The target is the beta-lactamase-inhibitor-like PepSY-like domain-containing protein from a Bacteroidales bacterium.

Target sequence: MKKLFSIILLAVCLLVGSQTSDARQLSRQDIPEFVKAFNQQLPQSVGNGMKLQKVELANGGSVFQCVFSLDPSVLGTTSGELISEFSKLSREDRKELFGAEINELRALVPIPVKILISFPDGKSFVVKTDDL

Starting minibinder sequence: SALARRRRRAARRLQRLLRRLRRSRSGEERDRRIDRWIRAGGDDDDDDDDDDDDRRRLREYIRVLIVLPIDVLIAAVTDYLPPRARRRLQ

The two are predicted to dock like this:
Amino acid sequence: MKKLFSIILLAVCLLVGSQTSDARQLSRQDIPEFVKAFNQQLPQSVGNGMKLQKVELANGGSVFQCVFSLDPSVLGTTSGELISEFSKLSREDRKELFGAEINELRALVPIPVKILISFPDGKSFVVKTDDL
Amino acid sequence: SALARRRRRAARRLQRLLRRLRRSRSGEERDRRIDRWIRAGGDDDDDDDDDDDDRRRLREYIRVLIVLPIDVLIAAVTDYLPPRARRRLQ
């Protein structure tokens, strides 16, 4: 029984009855639908020369990949300088600086998240929720 | 075209929502953490404006490259999920 009526009734039950925890999470079953729906609104400028280009399931569906682009000239710098600056951050620096945000994202998405930031010169920078 | 205008309006609304959610989730607190991290590594030099500009630039690099993308994703997923219940209490 997977007709439209069952889907609508299930959605209503989820809206009304399943609010028992502060730690809500995107279900694994919902990730493909989230990806499809969110991509319909992309690419999206998020400021400072950065755009969210797309989200996708990668590595056979085991990784939630988020593709951003960044024009470093908007920040008065180069891709090489940005990559160099962030490569100097120790693990403790990374935990102090954005560990809380990584933990919050990890709590919302049940598979590893990979953030890929692409530059016009073909270089890229990667942040993964599993690396902290 | 009318379609293009509708998409741009929808895109702007989404971006405003993401900015609001990011700010309401203590964007100021993240900025202060970054600033403290930068100050802890630098010297206290009131006569050198170049050092202050470098610290601000580094903070903006960190915000742009790491914190902003994470915040955007948190806001996007949070907006997709059903609203939180009134869990304040009972």

All structures and effects of sequence changes here are inferred from computational predictions, not measured.

What happens with R7→M/L65→A, in the binder's first and third helices?

Result: The pair is predicted to be neutral, so the starting design remains the current lead. Binder A65 keeps leucine's contact with target F86 but no longer reaches I117, while M7 rests against target Q40, which arginine only grazed. The effects may be small or may cancel.

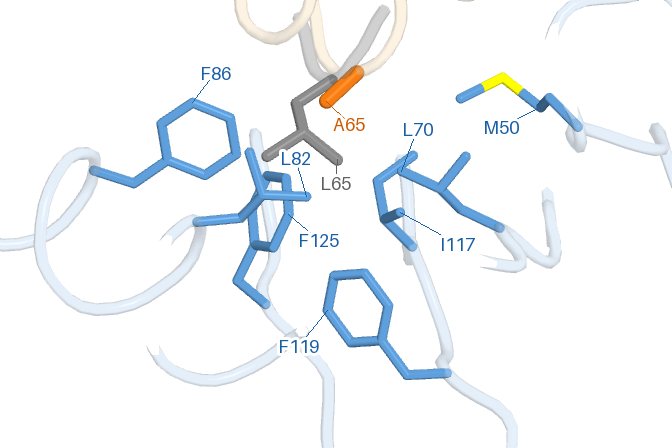
Binder L65→A, with the old side chain in gray, the new one in orange and target residues, including F86 and I117, in blue. These views use one predicted model apiece and draw its polar contacts as dashes; the text counts only contacts that most of the models share.

How does the binder fare with R12→E/L73→E/P83→V?

Result: Predicted affinity falls sharply, and the variant cannot be placed reliably on the target. In the current lead, R12 and P83 contribute little contact, whereas L73 on helix 3 sits among target C66, F68, L105 and I115. Burying a charge in that hydrophobic pocket is the likeliest cost.

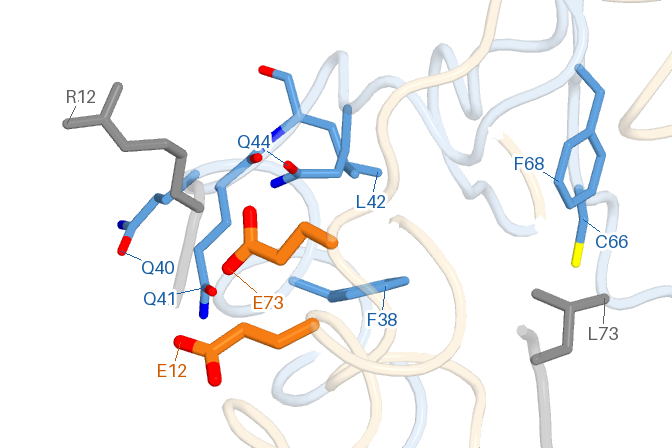
Binder L73→E and R12→E overlaid on the earlier pose, with target F38, Q41, C66 and F68.

What does R33→L/L73→F do?

Result: It is computed to be strongly unfavorable, leaving no dependable binding geometry. Leucine cannot make the salt bridge from binder R33, on helix 2, to target E101. Phenylalanine keeps position 73 hydrophobic but may be too bulky for the pocket. Either change could be responsible.

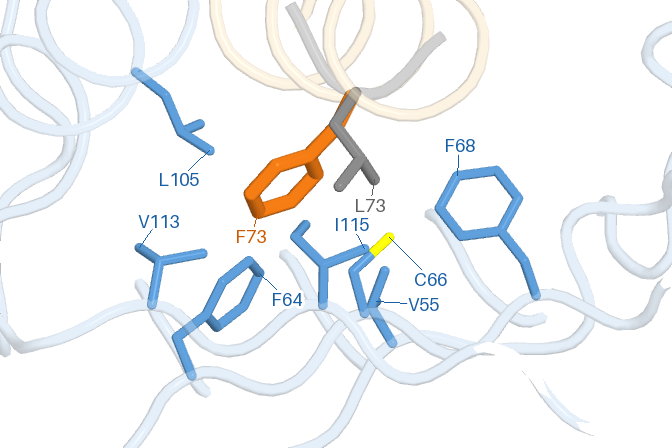
Binder L73→F among target C66, F68, L105 and I115.

What follows from I34→T/L58→F, in helices 2 and 3?

Result: Predicted affinity is about the same, and neither change is kept. Binder F58 lies against target L82 and E85, while T34 loses a faint contact with target L97. The binder shifts, and its R63 replaces R33 in pairing with target E101, suggesting an even trade.

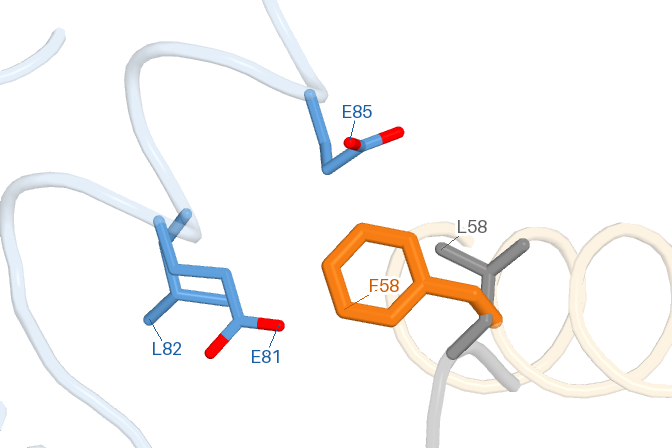
Binder L58→F beside target E81, L82 and E85.

How does the complex respond to R25→K/L65→V?

Result: The changes are predicted to stabilize it, and this variant becomes the current lead. Binder V65 gives up target I117 but nestles among L70, L82, F86 and F125. Position 25, on helix 1, has no stable contact before or after, so the fit of the compact, branched valine is the more plausible cause.

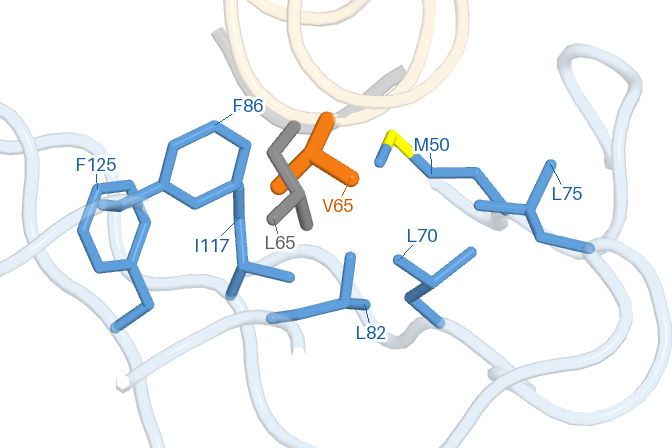
Binder L65→V with target L70, L82, F86, I117 and F125.

What is the effect of L73→F/L81→W?

Result: The variant is predicted to be highly deleterious, and its placement is uncertain. Both changes enlarge an engaged leucine: binder L73 in its pocket, and L81, in the loop after helix 3, along target R24, Q25 and L26. A second large loss involving F73 casts suspicion on that ring, although tryptophan may contribute.

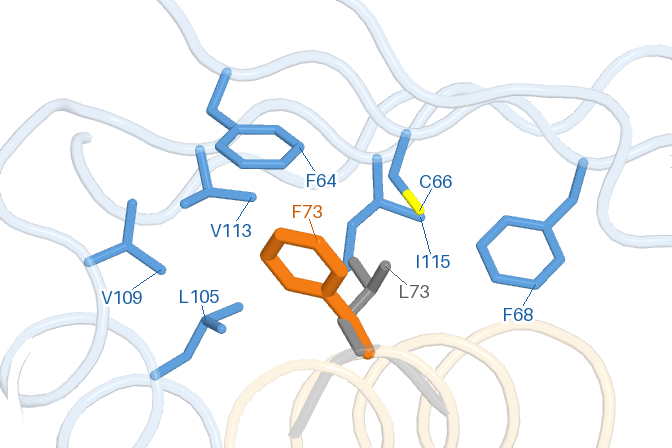
Binder L73→F amid target F64, C66, F68 and L105.

What comes of V64→L/I70→R/Y80→M, all on helix 3?

Result: Computed affinity drops steeply, and no trustworthy pose emerges. In the current lead, V64 meets target N48 and L75, I70 meets target F98, E101 and I102, and Y80 meets target L26 and F34. Arginine in a largely nonpolar site is a reasonable suspect despite the nearby glutamate, but its effect is not isolated.

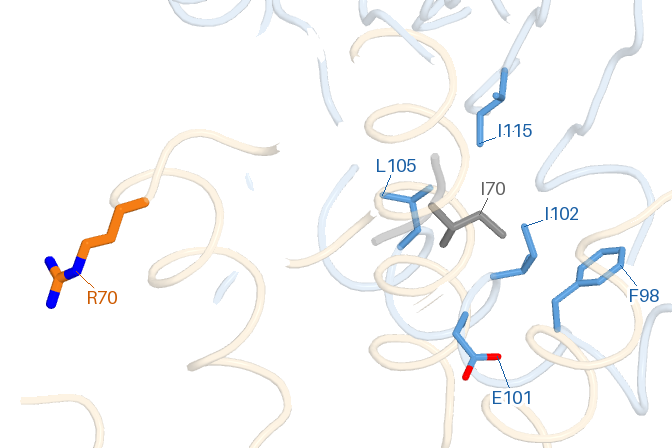
Binder I70→R overlaid on the earlier pose, with target F98, E101 and I102.

How does A76→N/V77→F, late in helix 3, compare with the current lead?

Result: It is computed to be unfavorable. Binder N76 retains alanine's contact with target F38. V77 touched target F34 and L108, and F77 also reaches F64, L105 and V109 as the binder moves. The ring may gain these neighbors at the expense of the helix's overall fit.

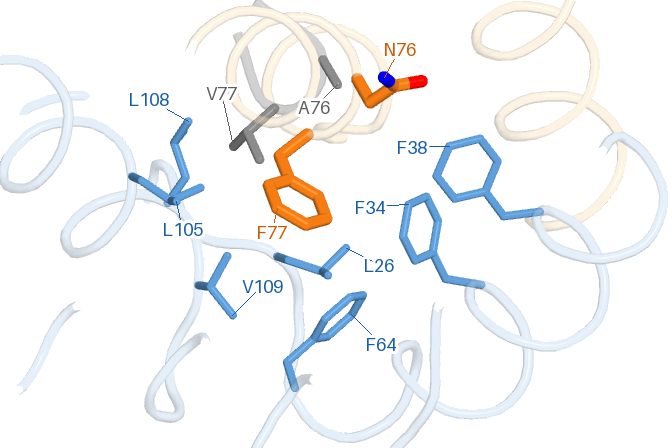
Binder V77→F and A76→N near target F34, F38, F64 and L108.

What happens with V77→F/R84→H?

Result: Predicted affinity falls. Binder F77 reaches the same hydrophobic cluster as in the previous variant. H84 loses arginine's contact with target R24, removing a like-charge pairing, but the backbone hydrogen bond from binder P82 to that residue also disappears. Since both variants share F77, excess bulk there is the simplest explanation.

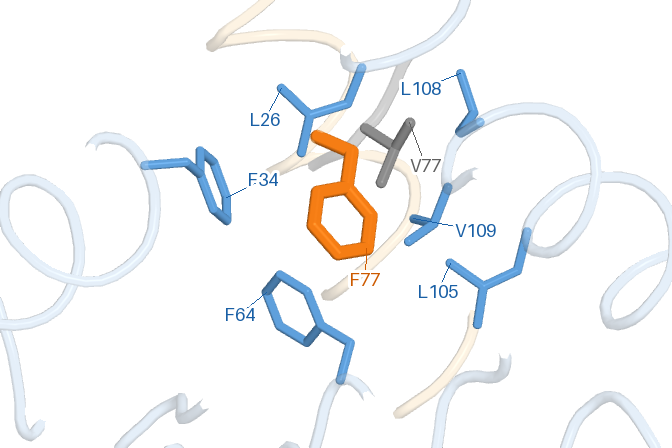
Binder V77→F with target F34, F64, L105, L108 and V109.

What does L18→I/P69→M do in helices 1 and 3?

Result: Predicted affinity rises, and both changes pass into the current lead. Binder M69 keeps proline's contacts with target M50 and F68 and adds I117, while I18 only brushes target S45. The binder shifts, and its R55 forms a salt bridge with target E85. Methionine plausibly fills the hydrophobic surface better while restoring a helical backbone hydrogen bond that proline cannot donate.

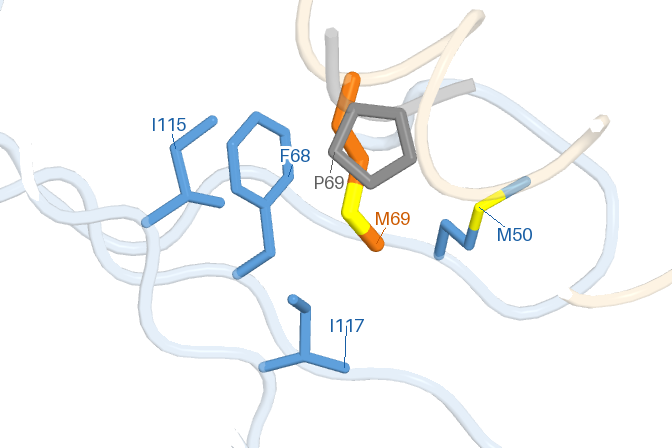
Binder P69→M beside target M50, F68, I115 and I117.

How does A11→H/V67→L/L89→N affect the complex?

Result: It is predicted to destabilize the complex. Binder positions 11 and 89 have no lasting target contact, and L67 meets target F98 and E101 just as valine did, so direct contacts do not explain the loss. An accompanying shift may matter, since it separates binder R55 from target E85 and binder R59 from target L97.

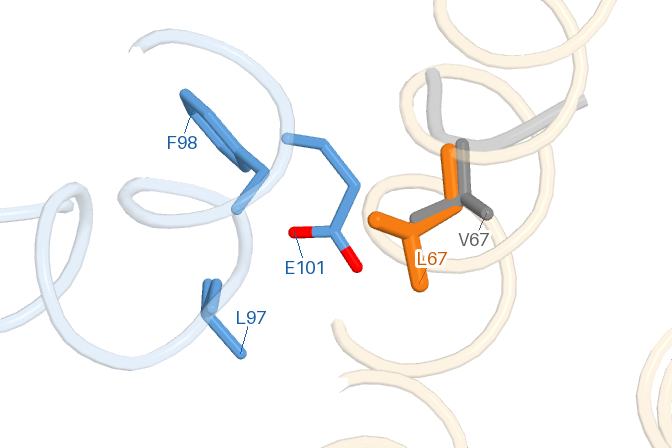
Binder V67→L near target L97, F98 and E101.

What about I34→L/R86→E, in helix 2 and the C-terminal loop?

Result: The variant is predicted to be neutral and is not carried forward. Neither position engages the target before or after, which probably explains why even a charge reversal makes little difference.

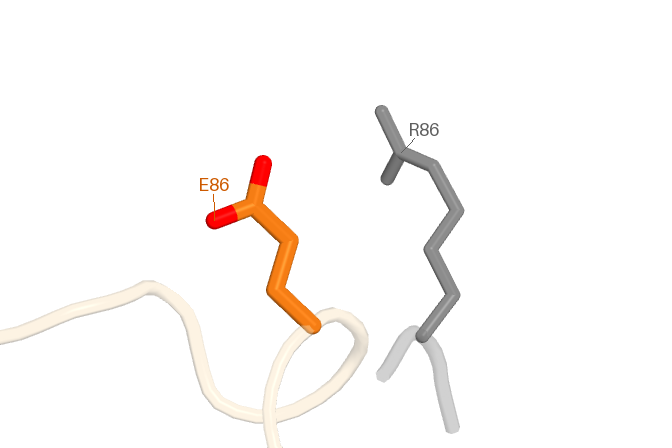
Binder R86→E, with the old binder overlaid on the new pose and no target residue close enough to draw.

What is the outcome of R6→K/A11→L/L73→F?

Result: Predicted affinity falls by a wide margin. The two helix 1 positions make no consistent target contact. Binder F73 retains target C66 and L105 but exchanges F68 and I115 for F34, F64, V109 and V113, and the pose moves. Three large losses with different accompanying changes now suggest that phenylalanine is the wrong shape for this pocket.

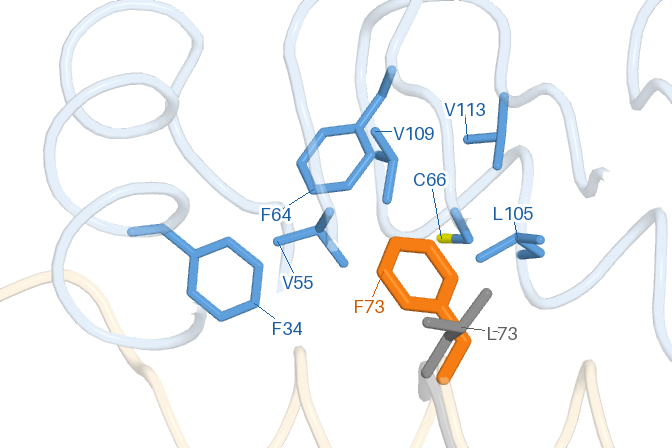
Binder L73→F among target F34, F64, C66, L105 and V113.

How does the binder fare with Y61→S/R84→L/R87→N?

Result: Computed affinity hardly moves, and the current lead stands. Binder Y61, on helix 3, lay against target L75 and T77 and hydrogen-bonded to the L75 backbone, whereas serine merely skims L75. The loop changes remove a like-charge approach to target R24 and contacts with S18 and Q19. These interactions appear dispensable, though reduced repulsion could offset a loss.

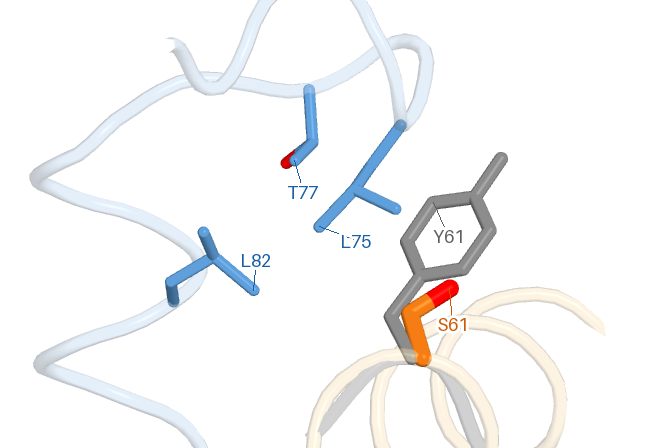
Binder Y61→S beside target L75, T77 and L82.

What does Y61→L/Y80→M do?

Result: Replacing both tyrosines is predicted to be neutral, and neither change is retained. Binder L61 still touches target L75 and T77 without the hydrogen bond, and M80 keeps target F34 but loses L26. Neither ring seems essential, although the shifted pose adds helix 1 contacts with target Q40 and Q41 that may compensate.

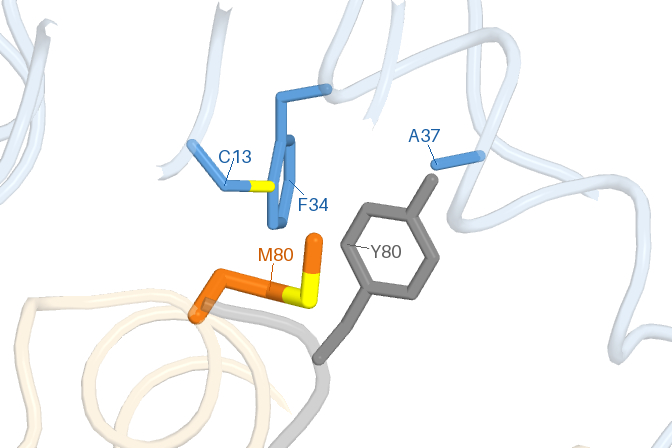
Binder Y80→M, with the old binder overlaid on the new pose, near target C13, F34 and A37.

What follows from V77→I/R88→H?

Result: Predicted affinity stays level, leaving the current lead in place. Binder V77 touches only target F34 in that design, and isoleucine adds L26 and L108. Position 88 remains out of contact. The site seems to accept one extra carbon more readily than an aromatic ring, though with no clear gain.

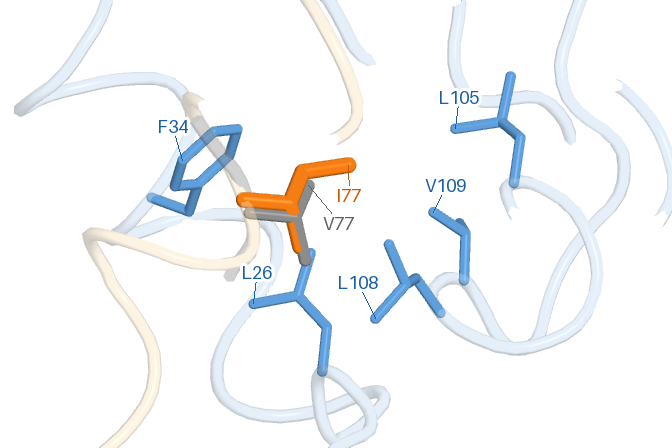
Binder V77→I with target L26, F34 and L108.

How does I34→L/R86→I compare?

Result: It is computed to be neither favorable nor unfavorable, so it is set aside. Both binder positions again lack a persistent target partner. Position 86 appears to tolerate positive, negative and hydrophobic side chains alike.

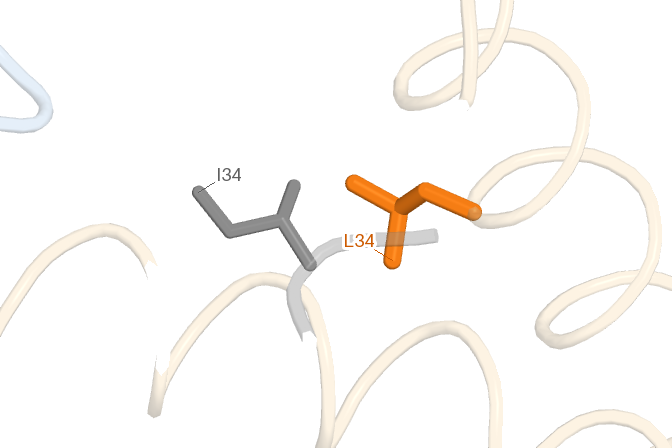
Binder I34→L, with the old binder overlaid on the new pose and no target residue within drawing range.

What is the effect of M69→F/R87→Q?

Result: The pair is predicted to be neutral, and the current lead is unchanged. Binder F69 meets the same target residues as methionine, M50, F68 and I117, while Q87 lets go of target S18 and Q19. Unlike positions 73 and 77, position 69 apparently has room for a ring.

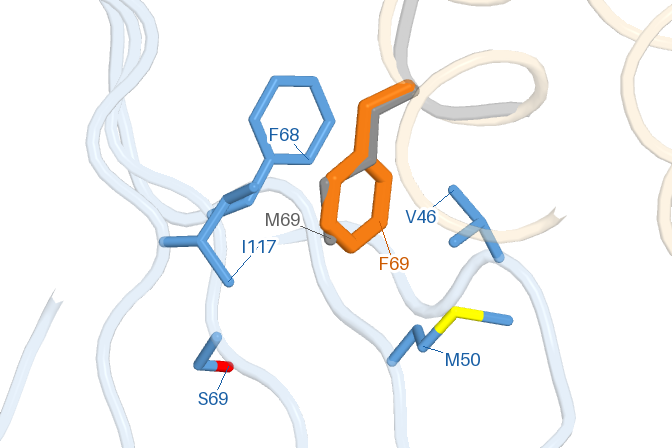
Binder M69→F beside target M50, F68 and I117.

What happens with Y61→I/V72→K/V77→I, all on helix 3?

Result: The combination is predicted to be beneficial and becomes the current lead. Binder K72 keeps valine's contact with target V46 and adds packing and a hydrogen bond with Q44. I77 again extends from target F34 to L26 and L108, while I61 loses tyrosine's hydrogen bond and only grazes target L75 and L82. The binder shifts, bringing its L14 against target L75 and letting its R22 hydrogen-bond to the backbone of target S73 and V74.

Earlier variants carrying I77 or a smaller residue at 61 were neutral, which points toward lysine, whose nonpolar stem and charged tip suit a partly polar site. The gain could also depend on the three changes acting together.

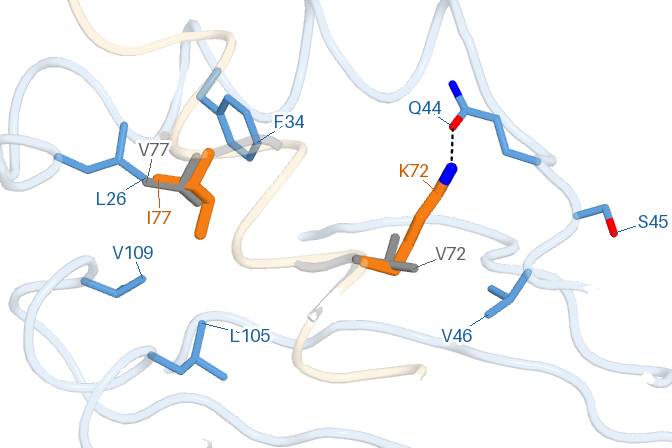
Binder V77→I and V72→K with target L26, F34, Q44 and V46.

This variant is the best design overall, with a confidently modelled interface and a predicted affinity far above that of the start. It carries L18→I/R25→K/Y61→I/L65→V/P69→M/V72→K/V77→I.

Final sequence: SALARRRRRAARRLQRLIRRLRRSKSGEERDRRIDRWIRAGGDDDDDDDDDDDDRRRLREIIRVVIVLMIDKLIAAITDYLPPRARRRLQ

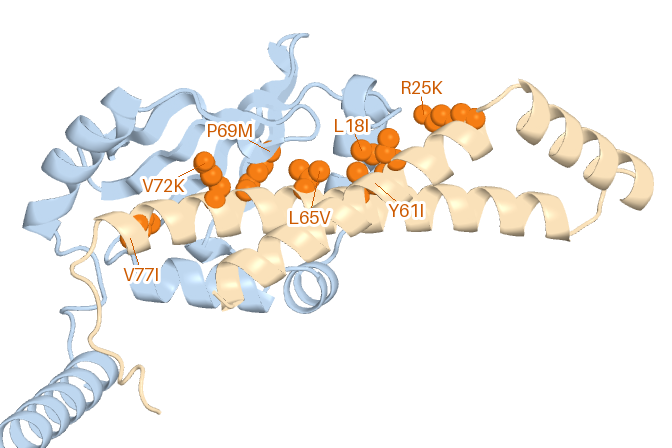
The whole final complex, with the target in pale blue, the binder in pale orange and side chains that differ from the start as orange spheres.

Against this target, the predictions favor a helix with a closely fitted, mostly aliphatic face. At its center, binder L73 occupies the pocket of target L52, C66, F68, L105 and I115, flanked by binder I66, I70 and I74. The favored designs have a compact valine at 65, methionine or phenylalanine at 69, and valine or isoleucine at 77.

Around that core, they favor long polar side chains. Binder K72 hydrogen-bonds to target Q44, binder R22 reaches the target backbone, and binder R6, K25, R55 and R59 pair with target E104, E81, E85 and D93, respectively, though none of these interactions is tested alone. Binder positions 34, 61, 86 and 87 appear permissive.

The changes to avoid, judging from variants with several changes each, are phenylalanine at 73 or 77, glutamate at 73 and probably arginine at 70. In this hydrophobic core, predicted affinity seems to depend more on a side chain's shape than on how many neighbors it reaches.